# Swapping side chains on a minibinder for an ArsR family regulator

An arginine on one of the target's loops brings a positive charge to this binding site, which also takes in helices and strands. The target is an ArsR family transcriptional regulator from Planctomycetia, possibly a single domain of it, and the binder is a helical miniprotein of 65 residues. Every structure and binding effect here is predicted, not measured.

Target sequence: MIDELELLRQTPVLRKLLGHYAQLAGHDRTAWQDRLMQLDELPPREMTRLHGELIAFNWLEQNTAGCPGLRQGVVPCCYRVTTAGLRALKQADED

Starting binder: SEEEIIKRFKKELFDKYADLPLDESEKEVLIQQFIELFLKRIEEGGEATEESMEEFIKKIDKFLQ

Each step makes swaps in the template, the highest-ranked binder at that point, and is judged against it. Swapped residues always belong to the binder, and the residues they touch belong to the target.

## Step 1: K27V and E28K

Both swaps are in helix 2. K27 only grazes target T48, while E28 forms a salt bridge with R35 and hydrogen bonds with T48 and Y79. The variant is a far poorer predicted binder and is dropped. It has no reliable placement on the target. A likely cause is the positive lysine facing R35, though K27V may contribute.

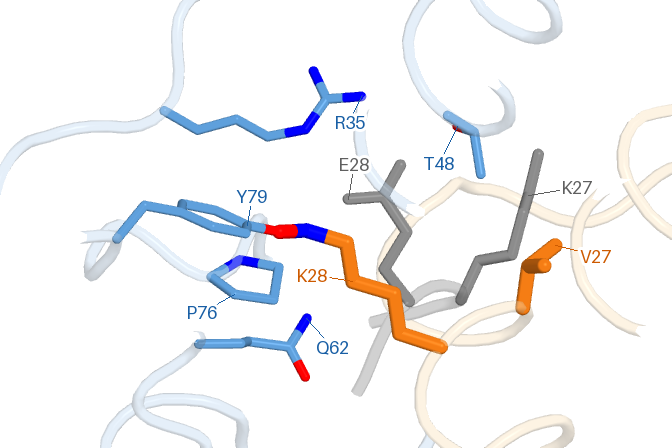
E28K and K27V near target R35, T48 and Y79, with old side chains gray, new ones orange and target residues blue. Each close-up shows one of several predicted models, with close polar atoms joined by dashes; only those that persist from model to model count as bonds in the text.

## Step 2: D15N and Q32N

D15, in helix 1, rests against target R49, and Q32, in helix 2, against Q62 and T64. The pair is predicted to boost binding and becomes the template. N32 keeps both neighbors and adds a hydrogen bond to Q62, while N15 only brushes R45 and R49. The shorter amide may suit Q62 better, but the two effects cannot be separated.

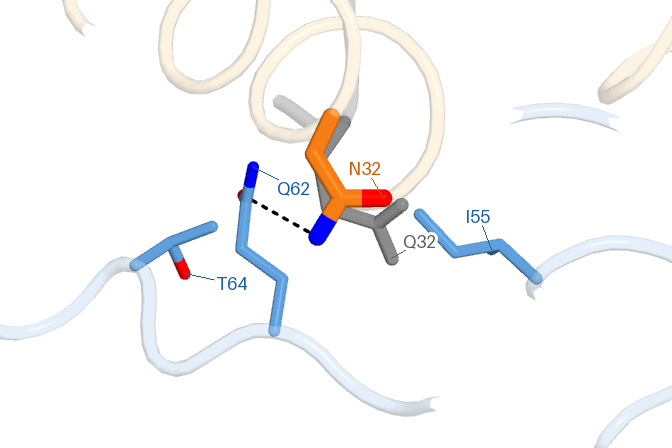
Q32N beside target I55, Q62 and T64.

## Step 3: E28V and E36L

Two helix 2 glutamates become hydrophobic. E28 bonds with target R35, T48 and Y79, and through its backbone with Q62; E36 hydrogen-bonds to T64. The design ranks far lower, so the template stays. No dependable complex emerges, plausibly because neither new side chain can satisfy those polar partners.

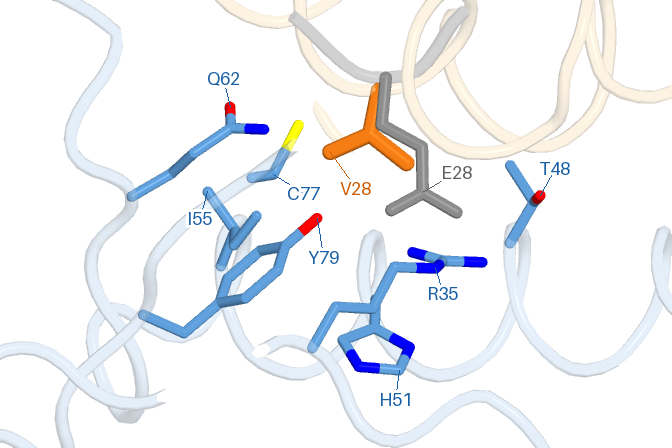
E28V among target R35, T48, H51 and Y79.

## Step 4: E28Q and Q33S

E28, the partner of target R35, keeps its shape but loses its charge, and Q33, which lies against T64, is shortened. This variant is expected to be a much weaker binder and is set aside. Its position on the target is uncertain. Glutamine can hydrogen-bond but cannot form a salt bridge, so the charge may matter, although Q33S clouds the comparison.

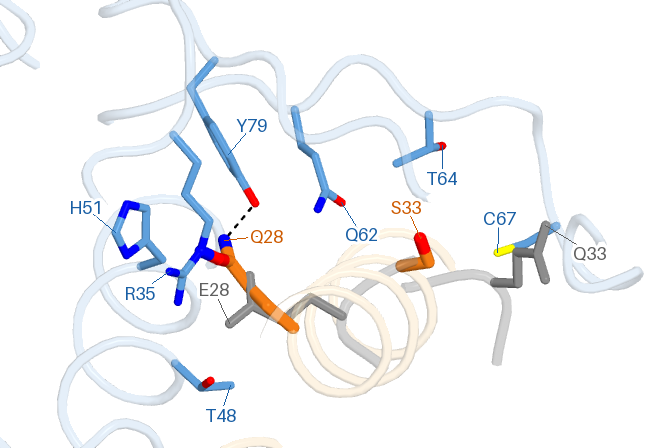
E28Q and Q33S with target R35, T48, T64 and Y79.

## Step 5: K10L and N15P

In helix 1, K10 lies across target I55 and A56, and N15 lightly touches R45 and R49. The swaps are predicted to diminish binding sharply and are not kept. There is no trustworthy complex to inspect. Proline lacks a backbone amide hydrogen and could distort the helix, but the loss of K10 may also count.

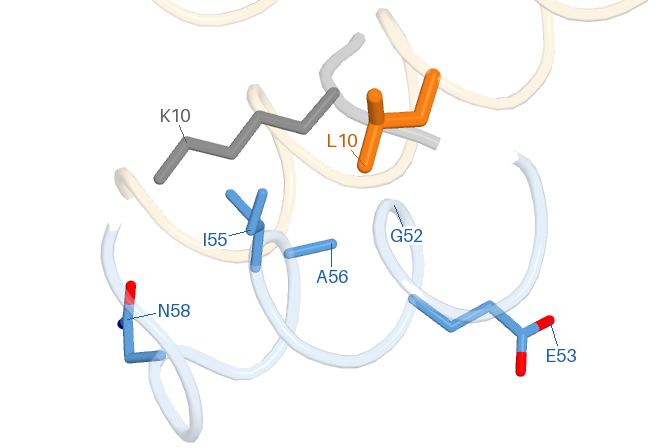
K10L near target I55, A56 and N58, with the variant laid onto the earlier design's pose.

## Step 6: K11L and S25N

K11, in helix 1, touches target A56, and S25, in helix 2, touches C77. The result is a better predicted binder and takes over as the template. L11 spreads over E53, A56 and F57, and binder K7 gains contact with target E4, A56 and F57. N25 only skims R35, V75 and P76. Leucine covering a largely hydrophobic patch is the likelier explanation.

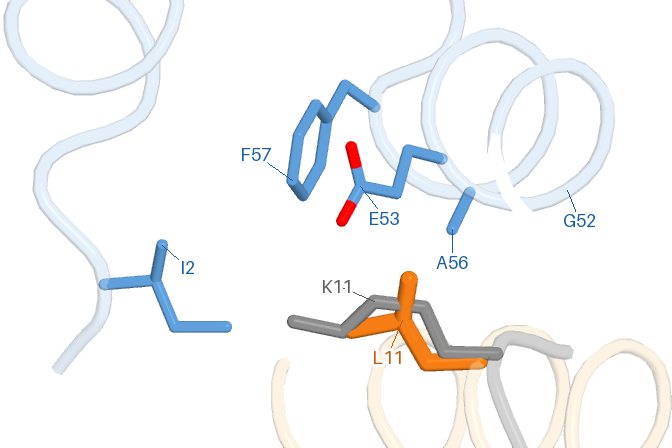
K11L beside target E53, A56 and F57.

## Step 7: N25F and E36Q

N25 has only glancing contact with target R35, V75 and P76, as does E36 with T64. The ranking is essentially unchanged, and the template stands. F25 settles against R35, M37, P76 and C77, but Q36 loses touch with the target and binder N32 loses its hydrogen bond to Q62. Gains and losses may cancel.

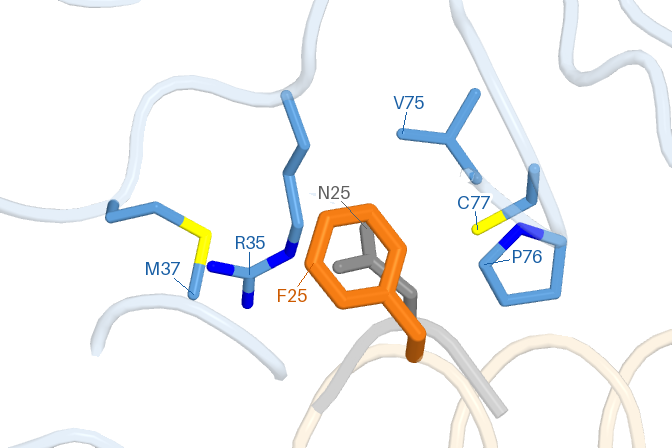
N25F among target R35, M37, P76 and C77.

## Step 8: L11F and N25Q

Both side chains grow: L11 from its seat on target E53, A56 and F57, and N25 from its loose position near P76. The variant ranks lower and is discarded. F11 reaches I2 but leaves A56, as does binder K7. Q25 meets R35, M37, P76 and C77, while binder E24 loses its hold on M37 and T48. The larger groups may nudge their neighbors out of place.

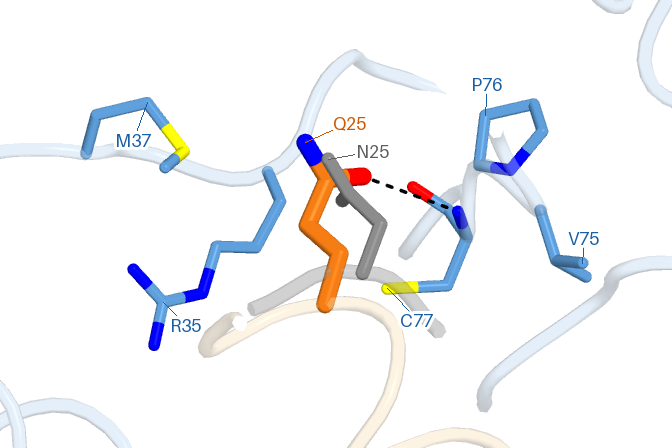
N25Q near target R35, M37, P76 and C77.

## Step 9: A18G and E24Y

A18, in the loop after helix 1, nestles against target R45 and T48. E24, in helix 2, touches M37 and hydrogen-bonds to T48. The pair is predicted to destabilize the complex, and the template is retained. G18 makes only faint contact, and Y24 lies against R35 and M37 without the hydrogen bond. Losing alanine's methyl group may loosen the loop, or tyrosine may fit poorly.

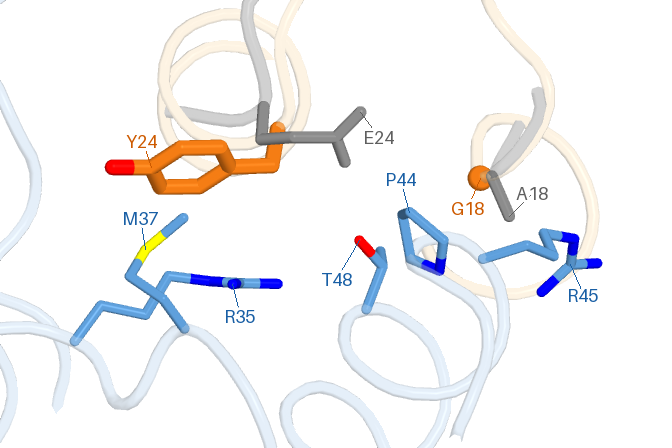
E24Y and A18G with target R35, M37, R45 and T48.

## Step 10: E24K and N25Q

E24, which contacts target M37 and T48, reverses its charge, and N25, loosely placed by R35, V75 and P76, lengthens. The design is expected to be a far weaker binder and goes no further. Its docking is unresolved. N25Q still allowed a defined complex in step 8, so suspicion falls on a lysine close to R35.

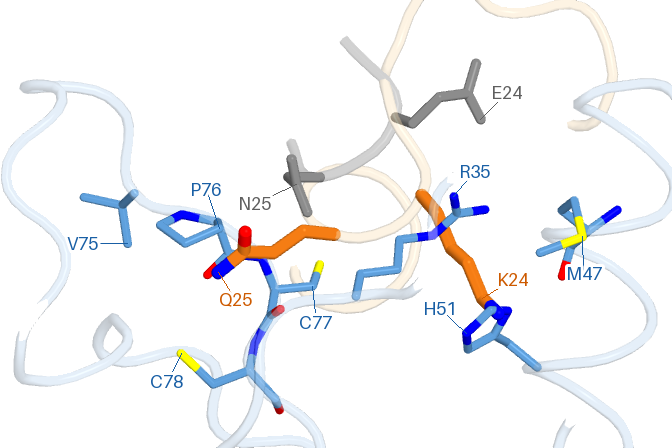
N25Q and E24K near target R35, V75 and P76, with the variant superimposed on the earlier design's pose.

## Step 11: L11A and N32D

L11 covers target E53, A56 and F57, and N32 hydrogen-bonds to Q62 beside T64. Predicted binding diminishes greatly, leaving the template in place. No convincing arrangement of the two proteins appears. Alanine is probably too small to cover the patch, and aspartate may put a charge where it has no positive partner.

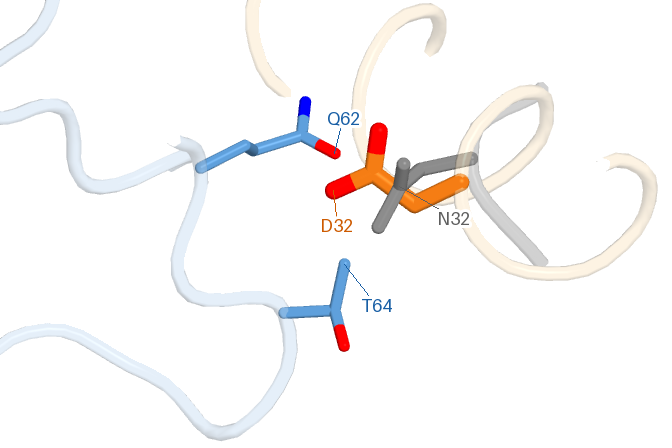
N32D beside target Q62 and T64, with the variant overlaid on the earlier design's pose.

## Step 12: M53K and K59E

Binder M53 and K59 sit in helix 3, and neither has lasting contact with the target. The variant ranks higher and becomes the template. The new side chains also stay clear of the interface, though the binder's E4 gains a hydrogen bond to the backbone of target I2. The contacts do not readily explain this result; the effect may be indirect.

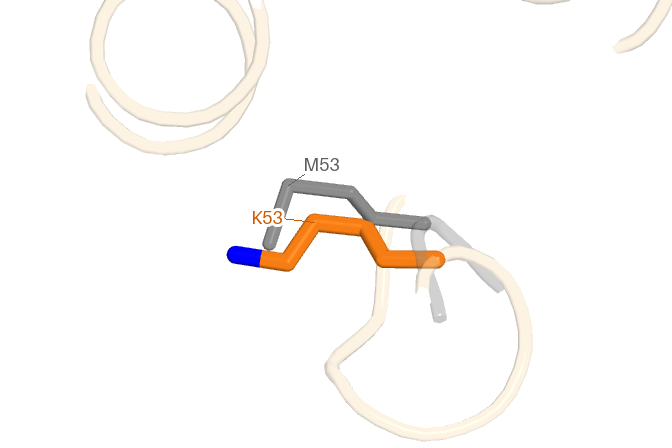
M53K, with no target residue close enough to be drawn.

## Step 13: K7R and E28F

K7, in helix 1, forms a salt bridge with target E4 and touches A56 and F57. E28 bonds with R35, T48, Y79 and Q62. This is a much poorer predicted binder and is not adopted. R7 preserves the lysine's contacts, whereas F28 lies against R35, T48, H51 and Y79 with none of the polar bonds. Filling this space apparently cannot replace a carboxylate.

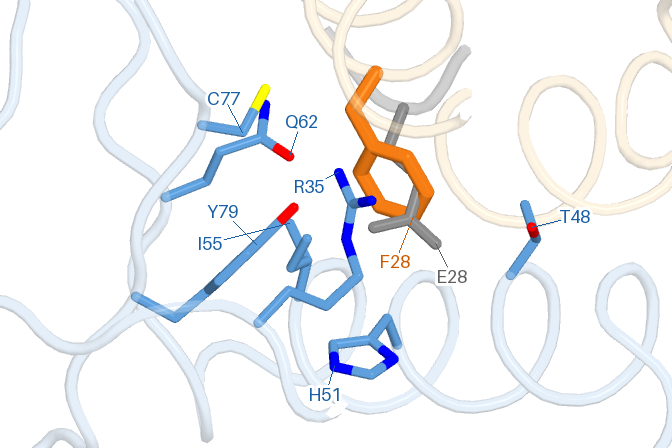
E28F among target R35, T48, H51 and Y79.

## Step 14: A18Q and K27E

A18 fits against target R45 and T48, and K27 just reaches T48. The swaps are predicted to destabilize the complex severely, so neither is kept. Q18 touches only R45, and E27 remains marginal. Binder D19 loses R45, and E24 loses its hydrogen bond to T48. A longer side chain at 18 may push the loop away.

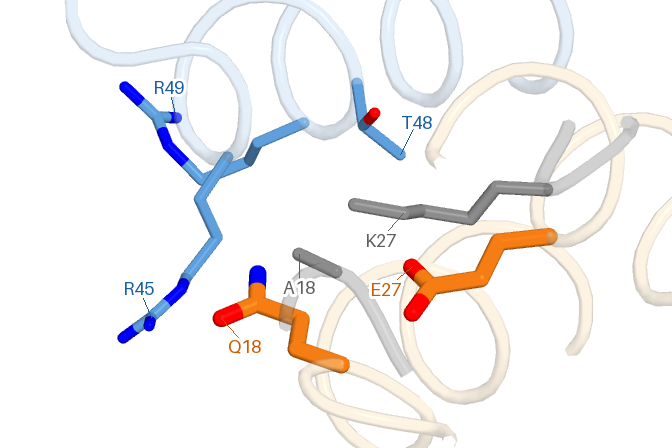
A18Q and K27E near target R45, T48 and R49.

## Step 15: A18D and E26R

A18, next to target R45 and T48, becomes acidic, and E26, a helix 2 residue skirting V75, becomes basic. The variant ranks far below the template and is dropped. D18 forms a salt bridge with R45 but gives up T48, and R26 makes no stable contact. Binder D19 again loses R45, and E28 no longer lies snugly against R35. The new ion pair may come at the expense of fit.

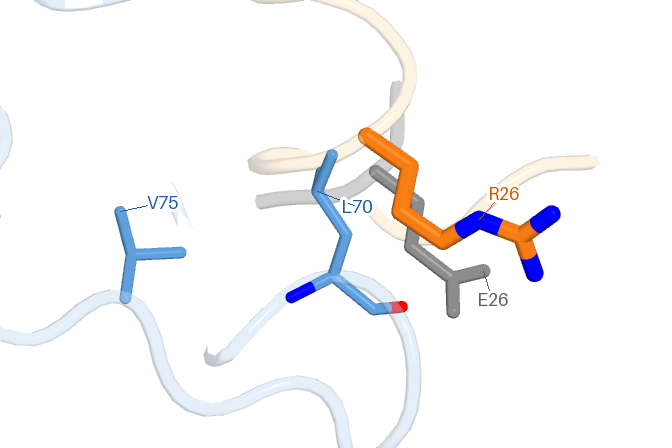
E26R near target L70 and V75.

## Step 16: E24P and N32G

In this template, E24 forms a salt bridge with target R35, hydrogen-bonds to T48 and touches M37 and P44. N32 hydrogen-bonds to Q62. The variant is expected to be a stronger binder and is the new template.

P24 keeps only M37, and G32 merely grazes Q62 and T64, so the old polar bonds are dispensable in this combination. In helix 1, K10 gains target I55, F14 gains T48 and N15 gains R49. Proline often suits the start of a helix, and glycine may let the binder settle closer, though neither is tested alone.

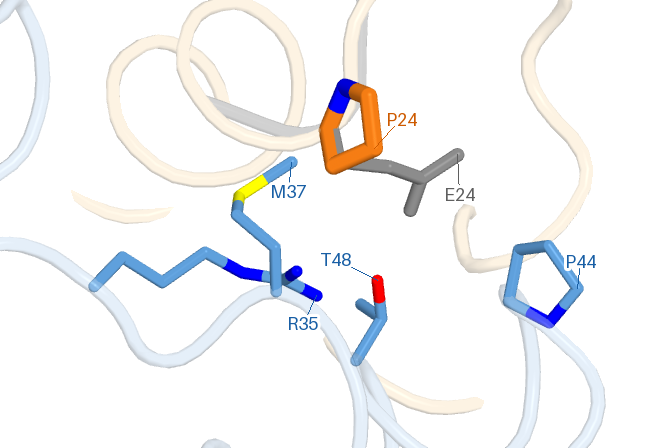
E24P beside target R35, M37, P44 and T48.

## Step 17: L11K and P24E

Both positions return to their starting residues. L11 contacts target E53, A56 and F57, and P24 contacts M37. The reversal is predicted to diminish binding steeply, and the template holds. K11 loses F57 and binder V29 loses T64, while E24 recovers its hydrogen bond to T48. That bond seems a poor trade for leucine's coverage, proline's rigidity or both.

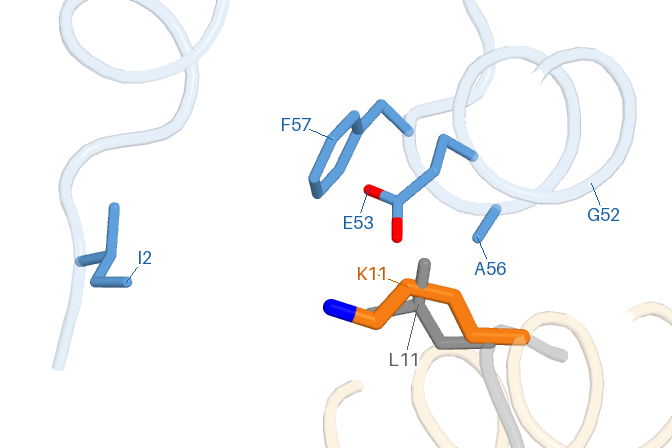
L11K next to target E53, A56 and F57.

## Step 18: Q33P and E36N

Q33 hydrogen-bonds to the backbone of target T64, and E36 bonds with the same threonine. The design is a far poorer predicted binder and is rejected. Both bonds vanish, and binder L11 loses F57, although new hydrogen bonds link K10 to N58 and the G32 backbone to Q62. Since giving up E36 was tolerated in step 7, a proline within helix 2 is the likelier cause.

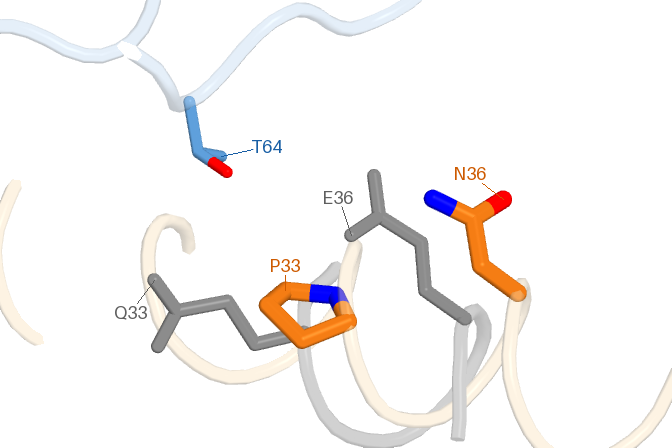
Q33P and E36N beside target T64.

## Step 19: K7L and V29L

K7 pairs with target E4 and touches A56 and F57, while V29, in helix 2, meets T64 and C77. Predicted binding is about the same, so the template stays. L7 keeps A56 and F57 without the salt bridge, and L29 keeps only T64. The ion pair appears optional, unless the leucines compensate for its loss.

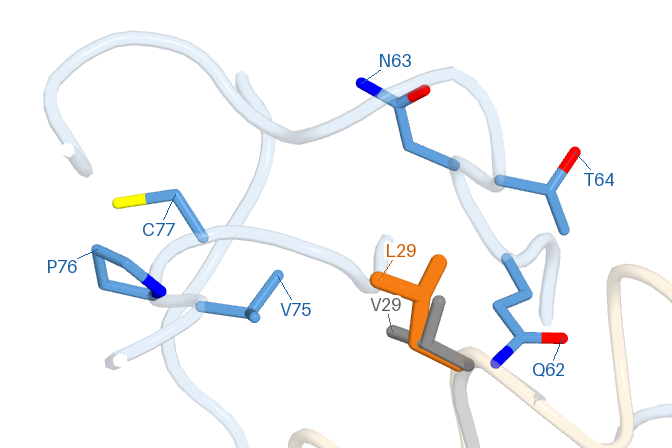
V29L near target T64, P76 and C77.

## The final design

The best design is the one from step 16, a far better predicted binder than the start, with a confidently modelled interface. It carries K11L, D15N, E24P, S25N, Q32G, M53K and K59E.

Final binder: SEEEIIKRFKLELFNKYADLPLDPNEKEVLIGQFIELFLKRIEEGGEATEESKEEFIKEIDKFLQ

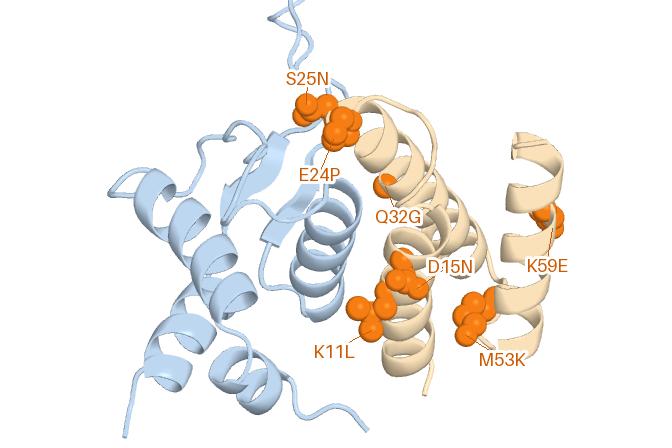
The whole final complex, with the target pale blue, the binder pale orange and side chains that differ from the start as orange spheres.

## What this target wants

Because every swap came paired with another, these preferences are inferred from patterns. Most consistently, the predictions favor glutamate at binder position 28, where it bonds with target R35, T48 and Y79. Every variant replacing it ranks far lower, whether with lysine, valine, glutamine or phenylalanine.

Along helix 1, they favor a medium-sized hydrophobic side chain at 11, with leucine covering target A56 and F57; variants with alanine, lysine or phenylalanine fare worse. Binder K10 and F14 extend this surface over I55, and position 7 accepts lysine or leucine. In the loop, alanine at 18 seems the right size for R45 and T48.

Along helix 2, the predictions favor proline at 24 against target M37, together with glycine at 32 near Q62. Binder N25 and V29 meet C77, and Q33 and E36 hydrogen-bond to T64.

They argue against lysine near target R35, aspartate at binder position 32, and proline at 15 or 33. An extra salt bridge or a larger side chain brings no predicted gain when the surrounding contacts slip.